A phenylalanine on a strand was the only aromatic residue in an otherwise largely helical site on the target, a plasmid stabilization system protein from Methylorubrum. All structures and binding effects described here were computed, not measured in a laboratory.

Target sequence: MIVVFTAEAEADLERIGDFIAQDNPRRAVSFVTELVERCLRLAEFPEGFPLVPLYADSGVRRRSYSSYLIFYRVRGERIEILHVMSGVRDWKSLLFPD

Starting 64-residue minibinder: MKKKKKKTKKEKKKEEAAAEFREGIIIMIRKLNEKAESDDANKSSQLSVLAQATESIQEKILNQ

Here is the predicted structure of the unmutated complex.
Amino acid sequence: MIVVFTAEAEADLERIGDFIAQDNPRRAVSFVTELVERCLRLAEFPEGFPLVPLYADSGVRRRSYSSYLIFYRVRGERIEILHVMSGVRDWKSLLFPD
Amino acid sequence: MKKKKKKTKKEKKKEEAAAEFREGIIIMIRKLNEKAESDDANKSSQLSVLAQATESIQEKILNQ
């Protein structure tokens, strides 16, 4: 079981890091590393975190870390990281557009 | 002369560090995805790539 990052997840991680790096570049590195490690460790328990409420049919799962949410999907032997963003953002519109 | 007021030396250096950090993250993610496509891909090898990429970014920041 291996982890793959989508272009959207990469952009999310860049945005998170850019925000922190404005005042604390060392913390930006350490925090983004923590998020990425949490993504990679999903391979230990691919289905260990809940499906997104009301969107279970999508197969998208959600893991929290700090104030952030990691959205991922298990596809075959891969875990696809779809988005990483603050839990206060409107992630429903990004992940499940009408 | 529309932009007579230029960024300070400190502001310019901060922007350059942020751009270098952003490029480092891009390279990190690219390497993790490339490792995921290799024949020997596993969690431990991806964690090792993460550690190496993190150290590389930290070293660039310290050497500025």

The binder's first helix ran from target Asp23, past Asp18 and Glu14, to that phenylalanine, Phe5. Its second helix lay along target Leu40, Thr33, Val29 and Pro25. Each variant carried two binder mutations and was compared with its parent, the incumbent, meaning the best design so far.

## Variant 1

With isoleucine in place of Arg22 and valine in place of Leu32, predicted binding was far weaker than the starting design's. Ile22 touched target Gly17 but could not replace arginine's salt bridge to Asp18. The shorter Val32 no longer reached target Phe5, and binder Ile25 lost target Val32. Any of these losses may have contributed.

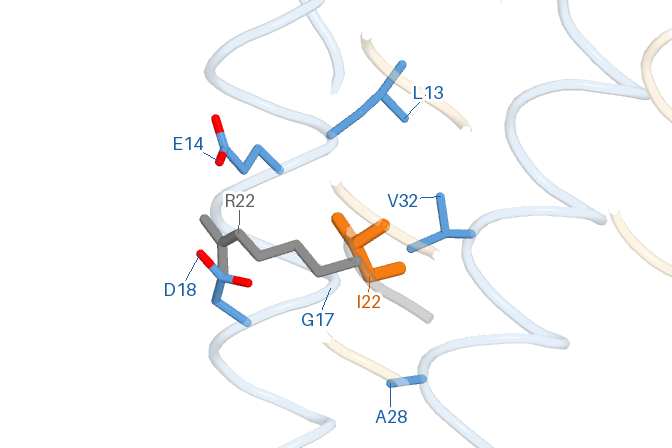
Isoleucine (orange) in place of Arg22 (gray, old binder laid onto the new pose), with target residues including Gly17 and Asp18 in blue. These views use one predicted model apiece and draw its polar contacts as dashes; the description keeps to bonds found in a majority of the models.

## Variant 2

The variant with tyrosine in place of Arg22 and valine in place of Ile25 was predicted to associate less readily than the incumbent. Tyr22 rested on target Glu14, while Val25 exchanged target Val32 for Leu13. The salt bridge to target Asp18 was again missing, suggesting that a positive charge suited this acidic patch.

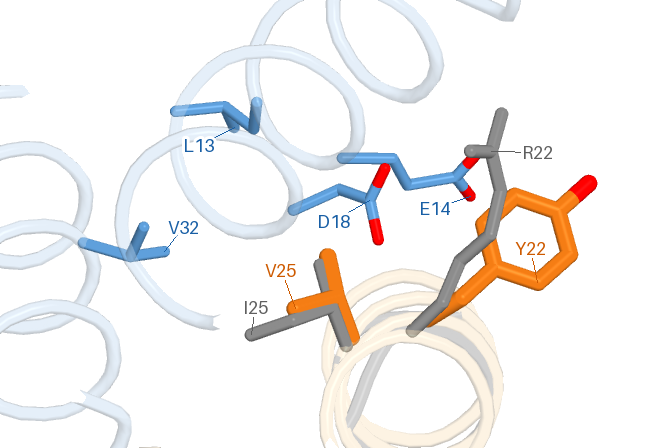
Tyrosine in place of Arg22 and valine in place of Ile25, with target Leu13, Glu14, Asp18 and Val32.

## Variant 3

Once arginine was introduced in place of Ile29 and isoleucine in place of Leu47, the modelled interaction weakened greatly. Ile29 had lain against target Phe5 and Glu10, and Leu47 against target Leu40. No reliable pose emerged, so a penalty for burying charge beside Phe5 remained conjecture.

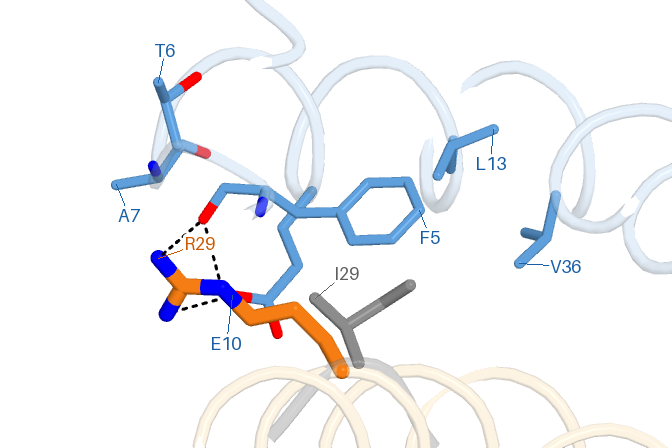
Arginine in place of Ile29, with target Phe5, Glu10 and Leu13.

## Variant 4

With histidine in place of Lys14 and isoleucine in place of Ala18, predicted binding rose. Lysine's salt bridge to target Asp23 gave way to a hydrogen bond with the Gln22 backbone and contact with Pro25. Ile18 reached target Ala21 and Gln22, where alanine had made no lasting contact, and binder Ala17 met target Pro25. The added packing plausibly outweighed the lost charge pair. Both mutations were carried forward.

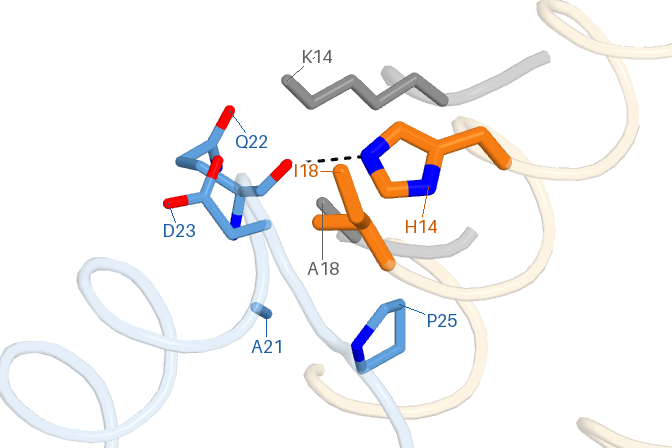
Histidine in place of Lys14 and isoleucine in place of Ala18, with target Ala21, Gln22, Asp23 and Pro25.

## Variant 5

The computed outcome for tyrosine in place of Ile29 and glutamate in place of Leu47 was a large loss against the new incumbent. Tyr29 added contacts with target Leu13 and Val36, but binder Ile25, Ile26 and Leu32 all lost packing, suggesting crowding. Glu47 gave up target Leu40 and sat near Glu44, whose like charge probably repelled it.

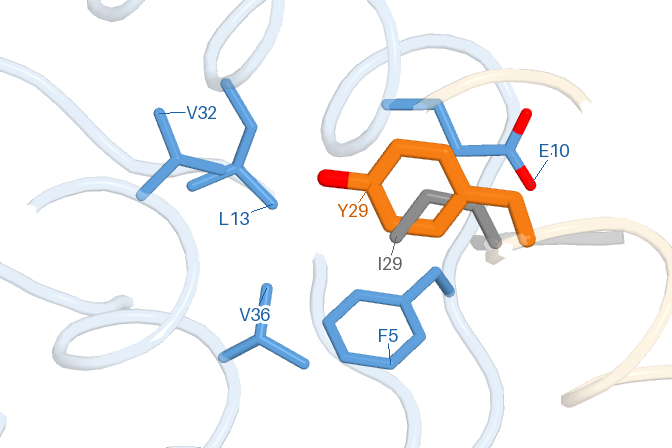
Tyrosine in place of Ile29, with target Phe5, Glu10, Leu13 and Val36.

## Variant 6

Glycine in place of Leu32 and glutamine in place of Ile61 gave far weaker predicted binding than the incumbent's. The original side chains had covered target Phe5 and Pro25, respectively. The new geometry was uncertain, but reduced nonpolar surface and glycine's tendency to loosen helices were possible causes.

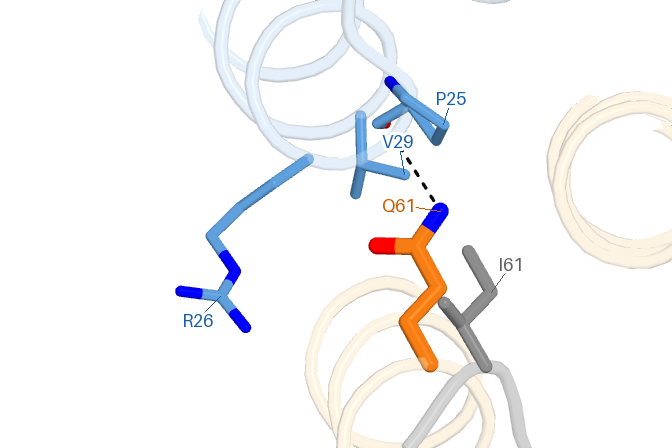
Glutamine in place of Ile61, with target Pro25, Arg26 and Val29.

## Variant 7

The variant with leucine in place of Gln46 and serine in place of Thr54 was predicted to associate more readily than the incumbent. Leu46 gave up a hydrogen bond to the backbone of target Val3 but stayed against Leu40, plausibly a better match for a nonpolar side chain. Ser54 preserved the hydrogen bond to target Thr33. Elsewhere, binder Ala41 met target Ile2, and binder Gln58 bonded to the backbone of target Arg26. Both mutations were kept.

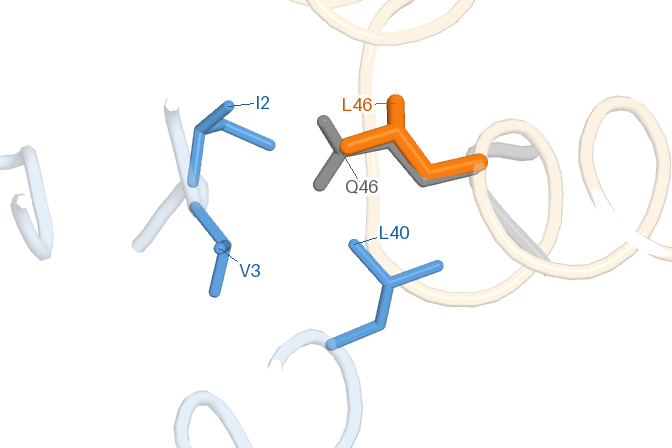
Leucine in place of Gln46, with target Ile2, Val3 and Leu40.

## Variant 8

Once glutamine stood in place of Ile18 and tryptophan in place of Asn42, the modelled interaction weakened sharply. Ile18 had rested on target Ala21 and Gln22, while Asn42, in the binder's loop, had only grazed target Ile2. Without a dependable structure, the effects of added polarity and added bulk could not be traced.

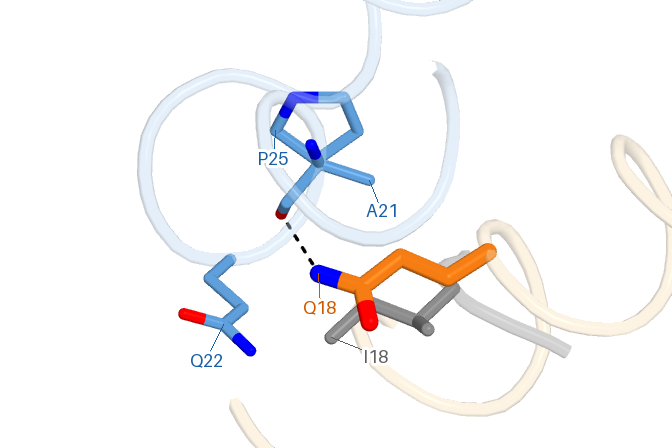
Glutamine in place of Ile18, with target Ala21, Gln22 and Pro25.

## Variant 9

With tyrosine in place of Phe21 and arginine in place of Ile57, predicted binding fell steeply. Phe21 had sat among target Gly17, Ala21, Ala28, Val29 and Val32, and binder Ile57 had shared Val29. This nonpolar patch may have accommodated a hydroxyl or a charge poorly, although the binder could not be placed reliably.

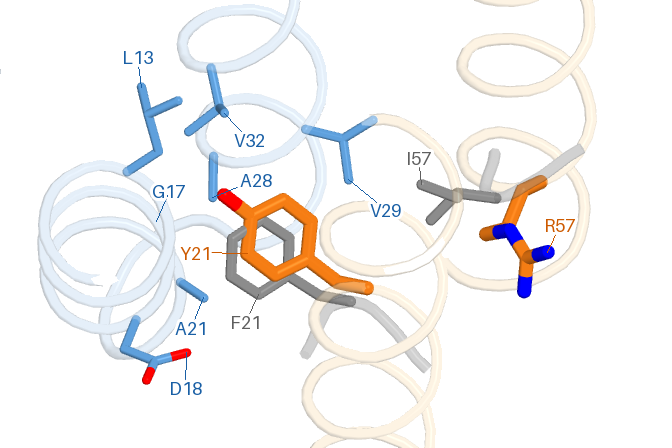
Tyrosine in place of Phe21 and arginine in place of Ile57, with target Gly17, Ala28, Val29 and Val32.

## Variant 10

The computed outcome for serine in place of Ala36 and isoleucine in place of Leu47 was a large loss. Ala36 had only brushed target Ile2, Val3 and Val4, while Leu47 had contacted target Leu40. The new pose was unresolved, and the contacts did not explain why such modest mutations cost so much.

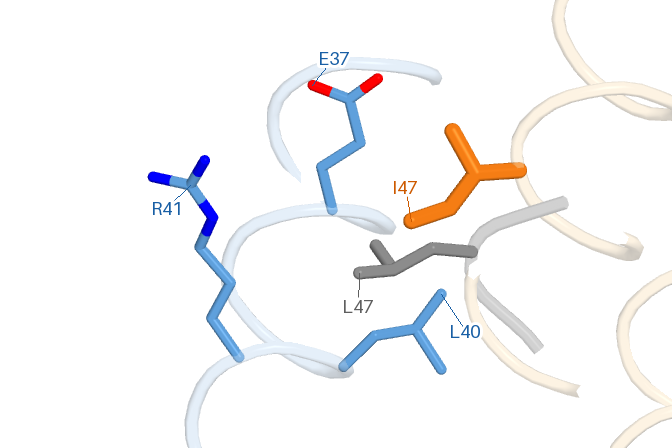
Isoleucine in place of Leu47, with target Glu37, Leu40 and Arg41.

## Variant 11

Tyrosine in place of Asn33 and valine in place of Ile61 left predicted binding far weaker than the incumbent's. Asn33 had hydrogen-bonded to the backbone of target Phe5, and Ile61 had covered target Pro25 and Arg26. A bulky ring perhaps could not reproduce the small amide's bond, but no trustworthy pose confirmed this.

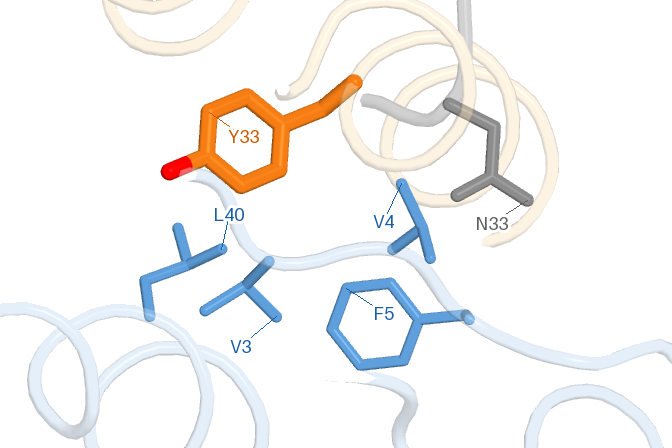
Tyrosine in place of Asn33, laid onto the earlier pose, with target Val3, Val4 and Phe5.

## Variant 12

The variant with threonine in place of Ala17 and lysine in place of Ile25 was expected to associate far less readily. Ala17 had touched target Pro25, and Ile25 target Val32. Branching or charge may have disturbed these nonpolar contacts, though the new arrangement was uncertain.

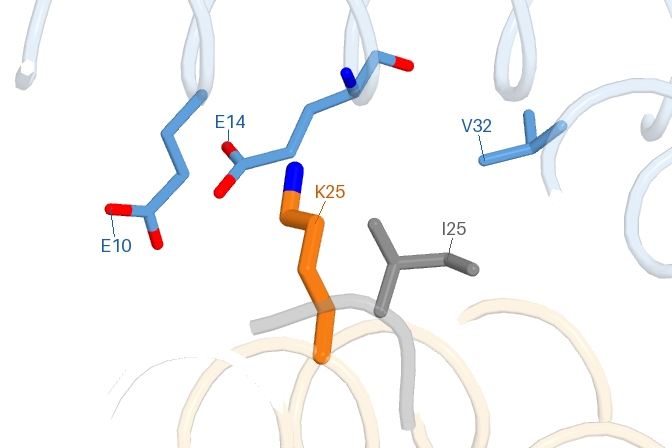
Lysine in place of Ile25, laid onto the earlier pose, with target Glu10, Glu14 and Val32.

## Variant 13

Once phenylalanine was introduced in place of both Ala36 and Leu46, the modelled interaction weakened greatly. Ala36 had skimmed the target's first strand, and Leu46 had lain against target Leu40. No convincing complex resulted, possibly because this corner lacked room for the rings.

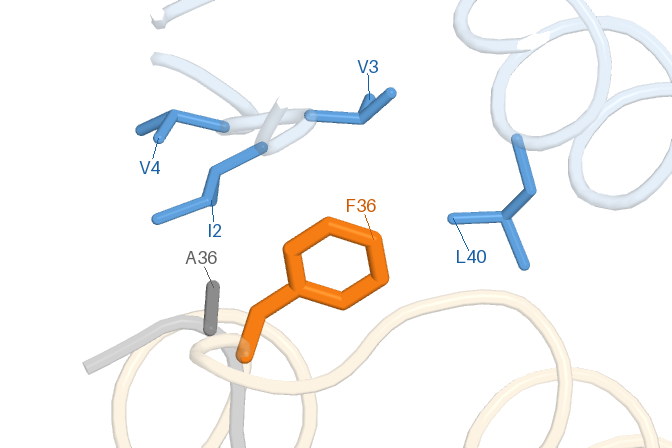
Phenylalanine in place of Ala36, with target Ile2, Val3, Val4 and Leu40.

## Variant 14

With lysine in place of Leu32 and glutamine in place of Ala41, predicted binding fell sharply. The original residues had contacted target Phe5 and Ile2, respectively. Long polar side chains probably suited those hydrophobic partners poorly, although the new contacts could not be established.

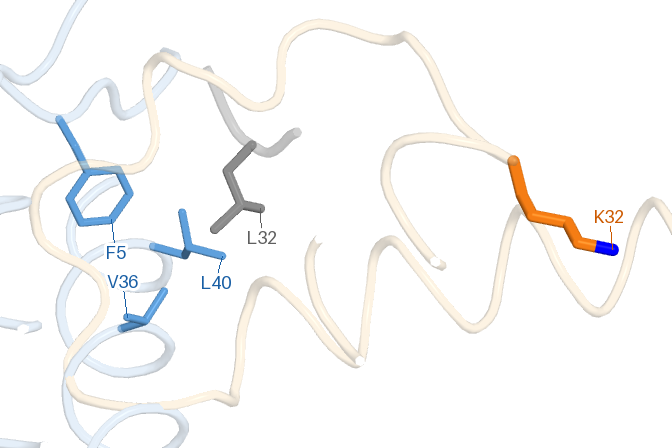
Lysine in place of Leu32, laid onto the earlier pose, with target Phe5, Val36 and Leu40.

## Variant 15

The computed outcome for methionine in place of Leu47 and serine in place of Ile61 was a large loss. Met47 kept target Leu40 and added Glu37, but Ser61 let go of target Pro25 and Arg26. Binder His14 and Ala17 also lost Pro25, suggesting that this end of the interface had loosened.

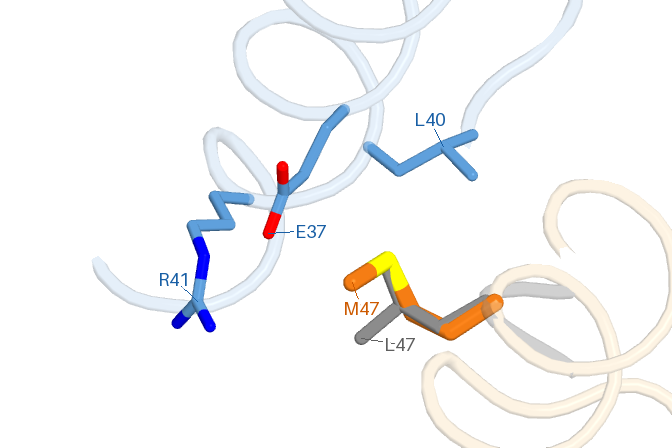
Methionine in place of Leu47, with target Glu37, Leu40 and Arg41.

## Variant 16

Leucine in place of Phe21 and threonine in place of Ala41 gave weaker predicted binding than the incumbent's. Leu21 retained target Gly17, Ala28 and Val29 but missed Ala21 and Val32, while Thr41 scarcely reached target Ile2. Binder Leu46 lost target Leu40, whereas binder Ile25 gained target Leu13 and Glu14. These mixed shifts identified no single cause.

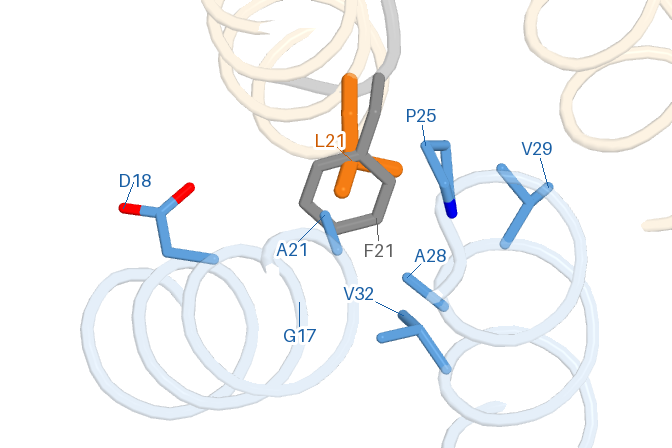
Leucine in place of Phe21, with target Gly17, Ala21, Ala28, Val29 and Val32.

## Variant 17

The variant with alanine in place of Phe21 and glutamate in place of Ser54 was predicted to associate more readily than the incumbent. Binder Ala21 touched only target Pro25, and Glu54 stayed against target Thr33 without the hydrogen bond, so local contacts did not explain the gain. However, binder Ile25 gained target Glu14, binder Ile29 gained target Leu13, and binder Asn33 hydrogen-bonded to target Glu10. The first helix may therefore have settled more favorably. Both mutations were carried forward.

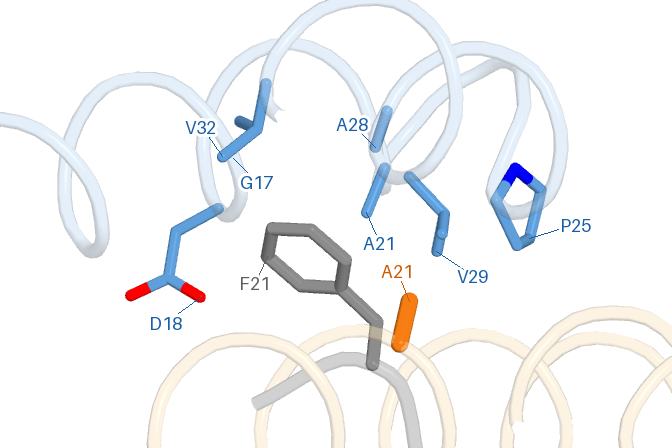
Alanine in place of Phe21, with target Gly17, Pro25, Ala28 and Val29.

## Variant 18

Once arginine stood in place of Ile26 and aspartate in place of Leu62, the modelled interaction persisted essentially unaltered. The new arginine kept the contact with target Glu14. Asp62 replaced packing against target Arg26 with a salt bridge, perhaps offset by binder Gln58 losing a hydrogen bond to that same residue. The incumbent was retained.

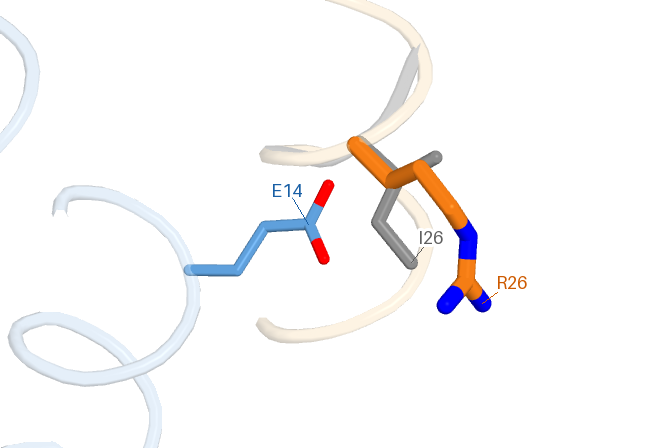
Arginine in place of Ile26, with target Glu14.

## Final design and target preferences

Variant 17 was the best overall and was predicted to bind far better than the start, with a confidently modelled interface. It carried histidine in place of Lys14, isoleucine in place of Ala18, alanine in place of Phe21, leucine in place of Gln46 and glutamate in place of Thr54.

Final sequence: MKKKKKKTKKEKKHEEAIAEAREGIIIMIRKLNEKAESDDANKSSLLSVLAQAEESIQEKILNQ

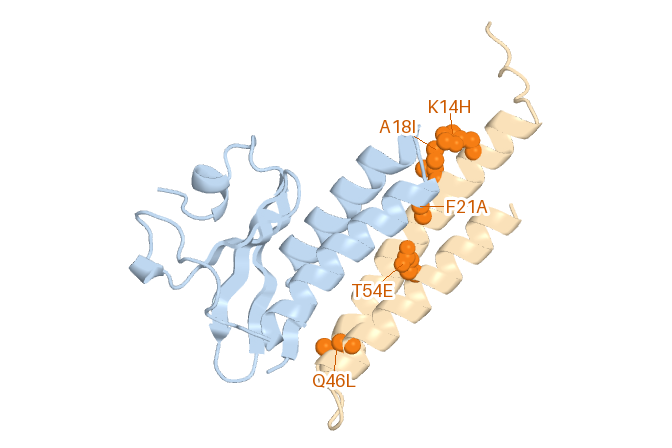
The final complex, with the target pale blue, the binder pale orange and side chains differing from the start as orange spheres.

Because mutations came in pairs, preferences at single positions remained inferences. The predictions favored aliphatic side chains along both binder helices: Ile25 on target Val32, Ile29 on target Phe5 and Leu13, Leu46, Leu47 and Leu50 around target Leu40, and Ile57 on target Val29. They also favored Ile18 against target Ala21, and target Pro25 enclosed by binder His14, Ala17, Ala21 and Ile61. Binder position 21 needed no aromatic ring, nor position 54 a hydroxyl.

The favored polar links joined binder Arg22 to target Asp18, binder Asn33 to the backbone of target Phe5, and binder Gln58 to target Arg26. Charges were tolerated together at binder positions 26 and 62. The predictions disfavored variants that put charge at binder positions 25, 29, 32, 47 or 57, placed large rings at 29, 33, 36, 42 or 46, or replaced Arg22, Leu32, Leu47 or Ile61.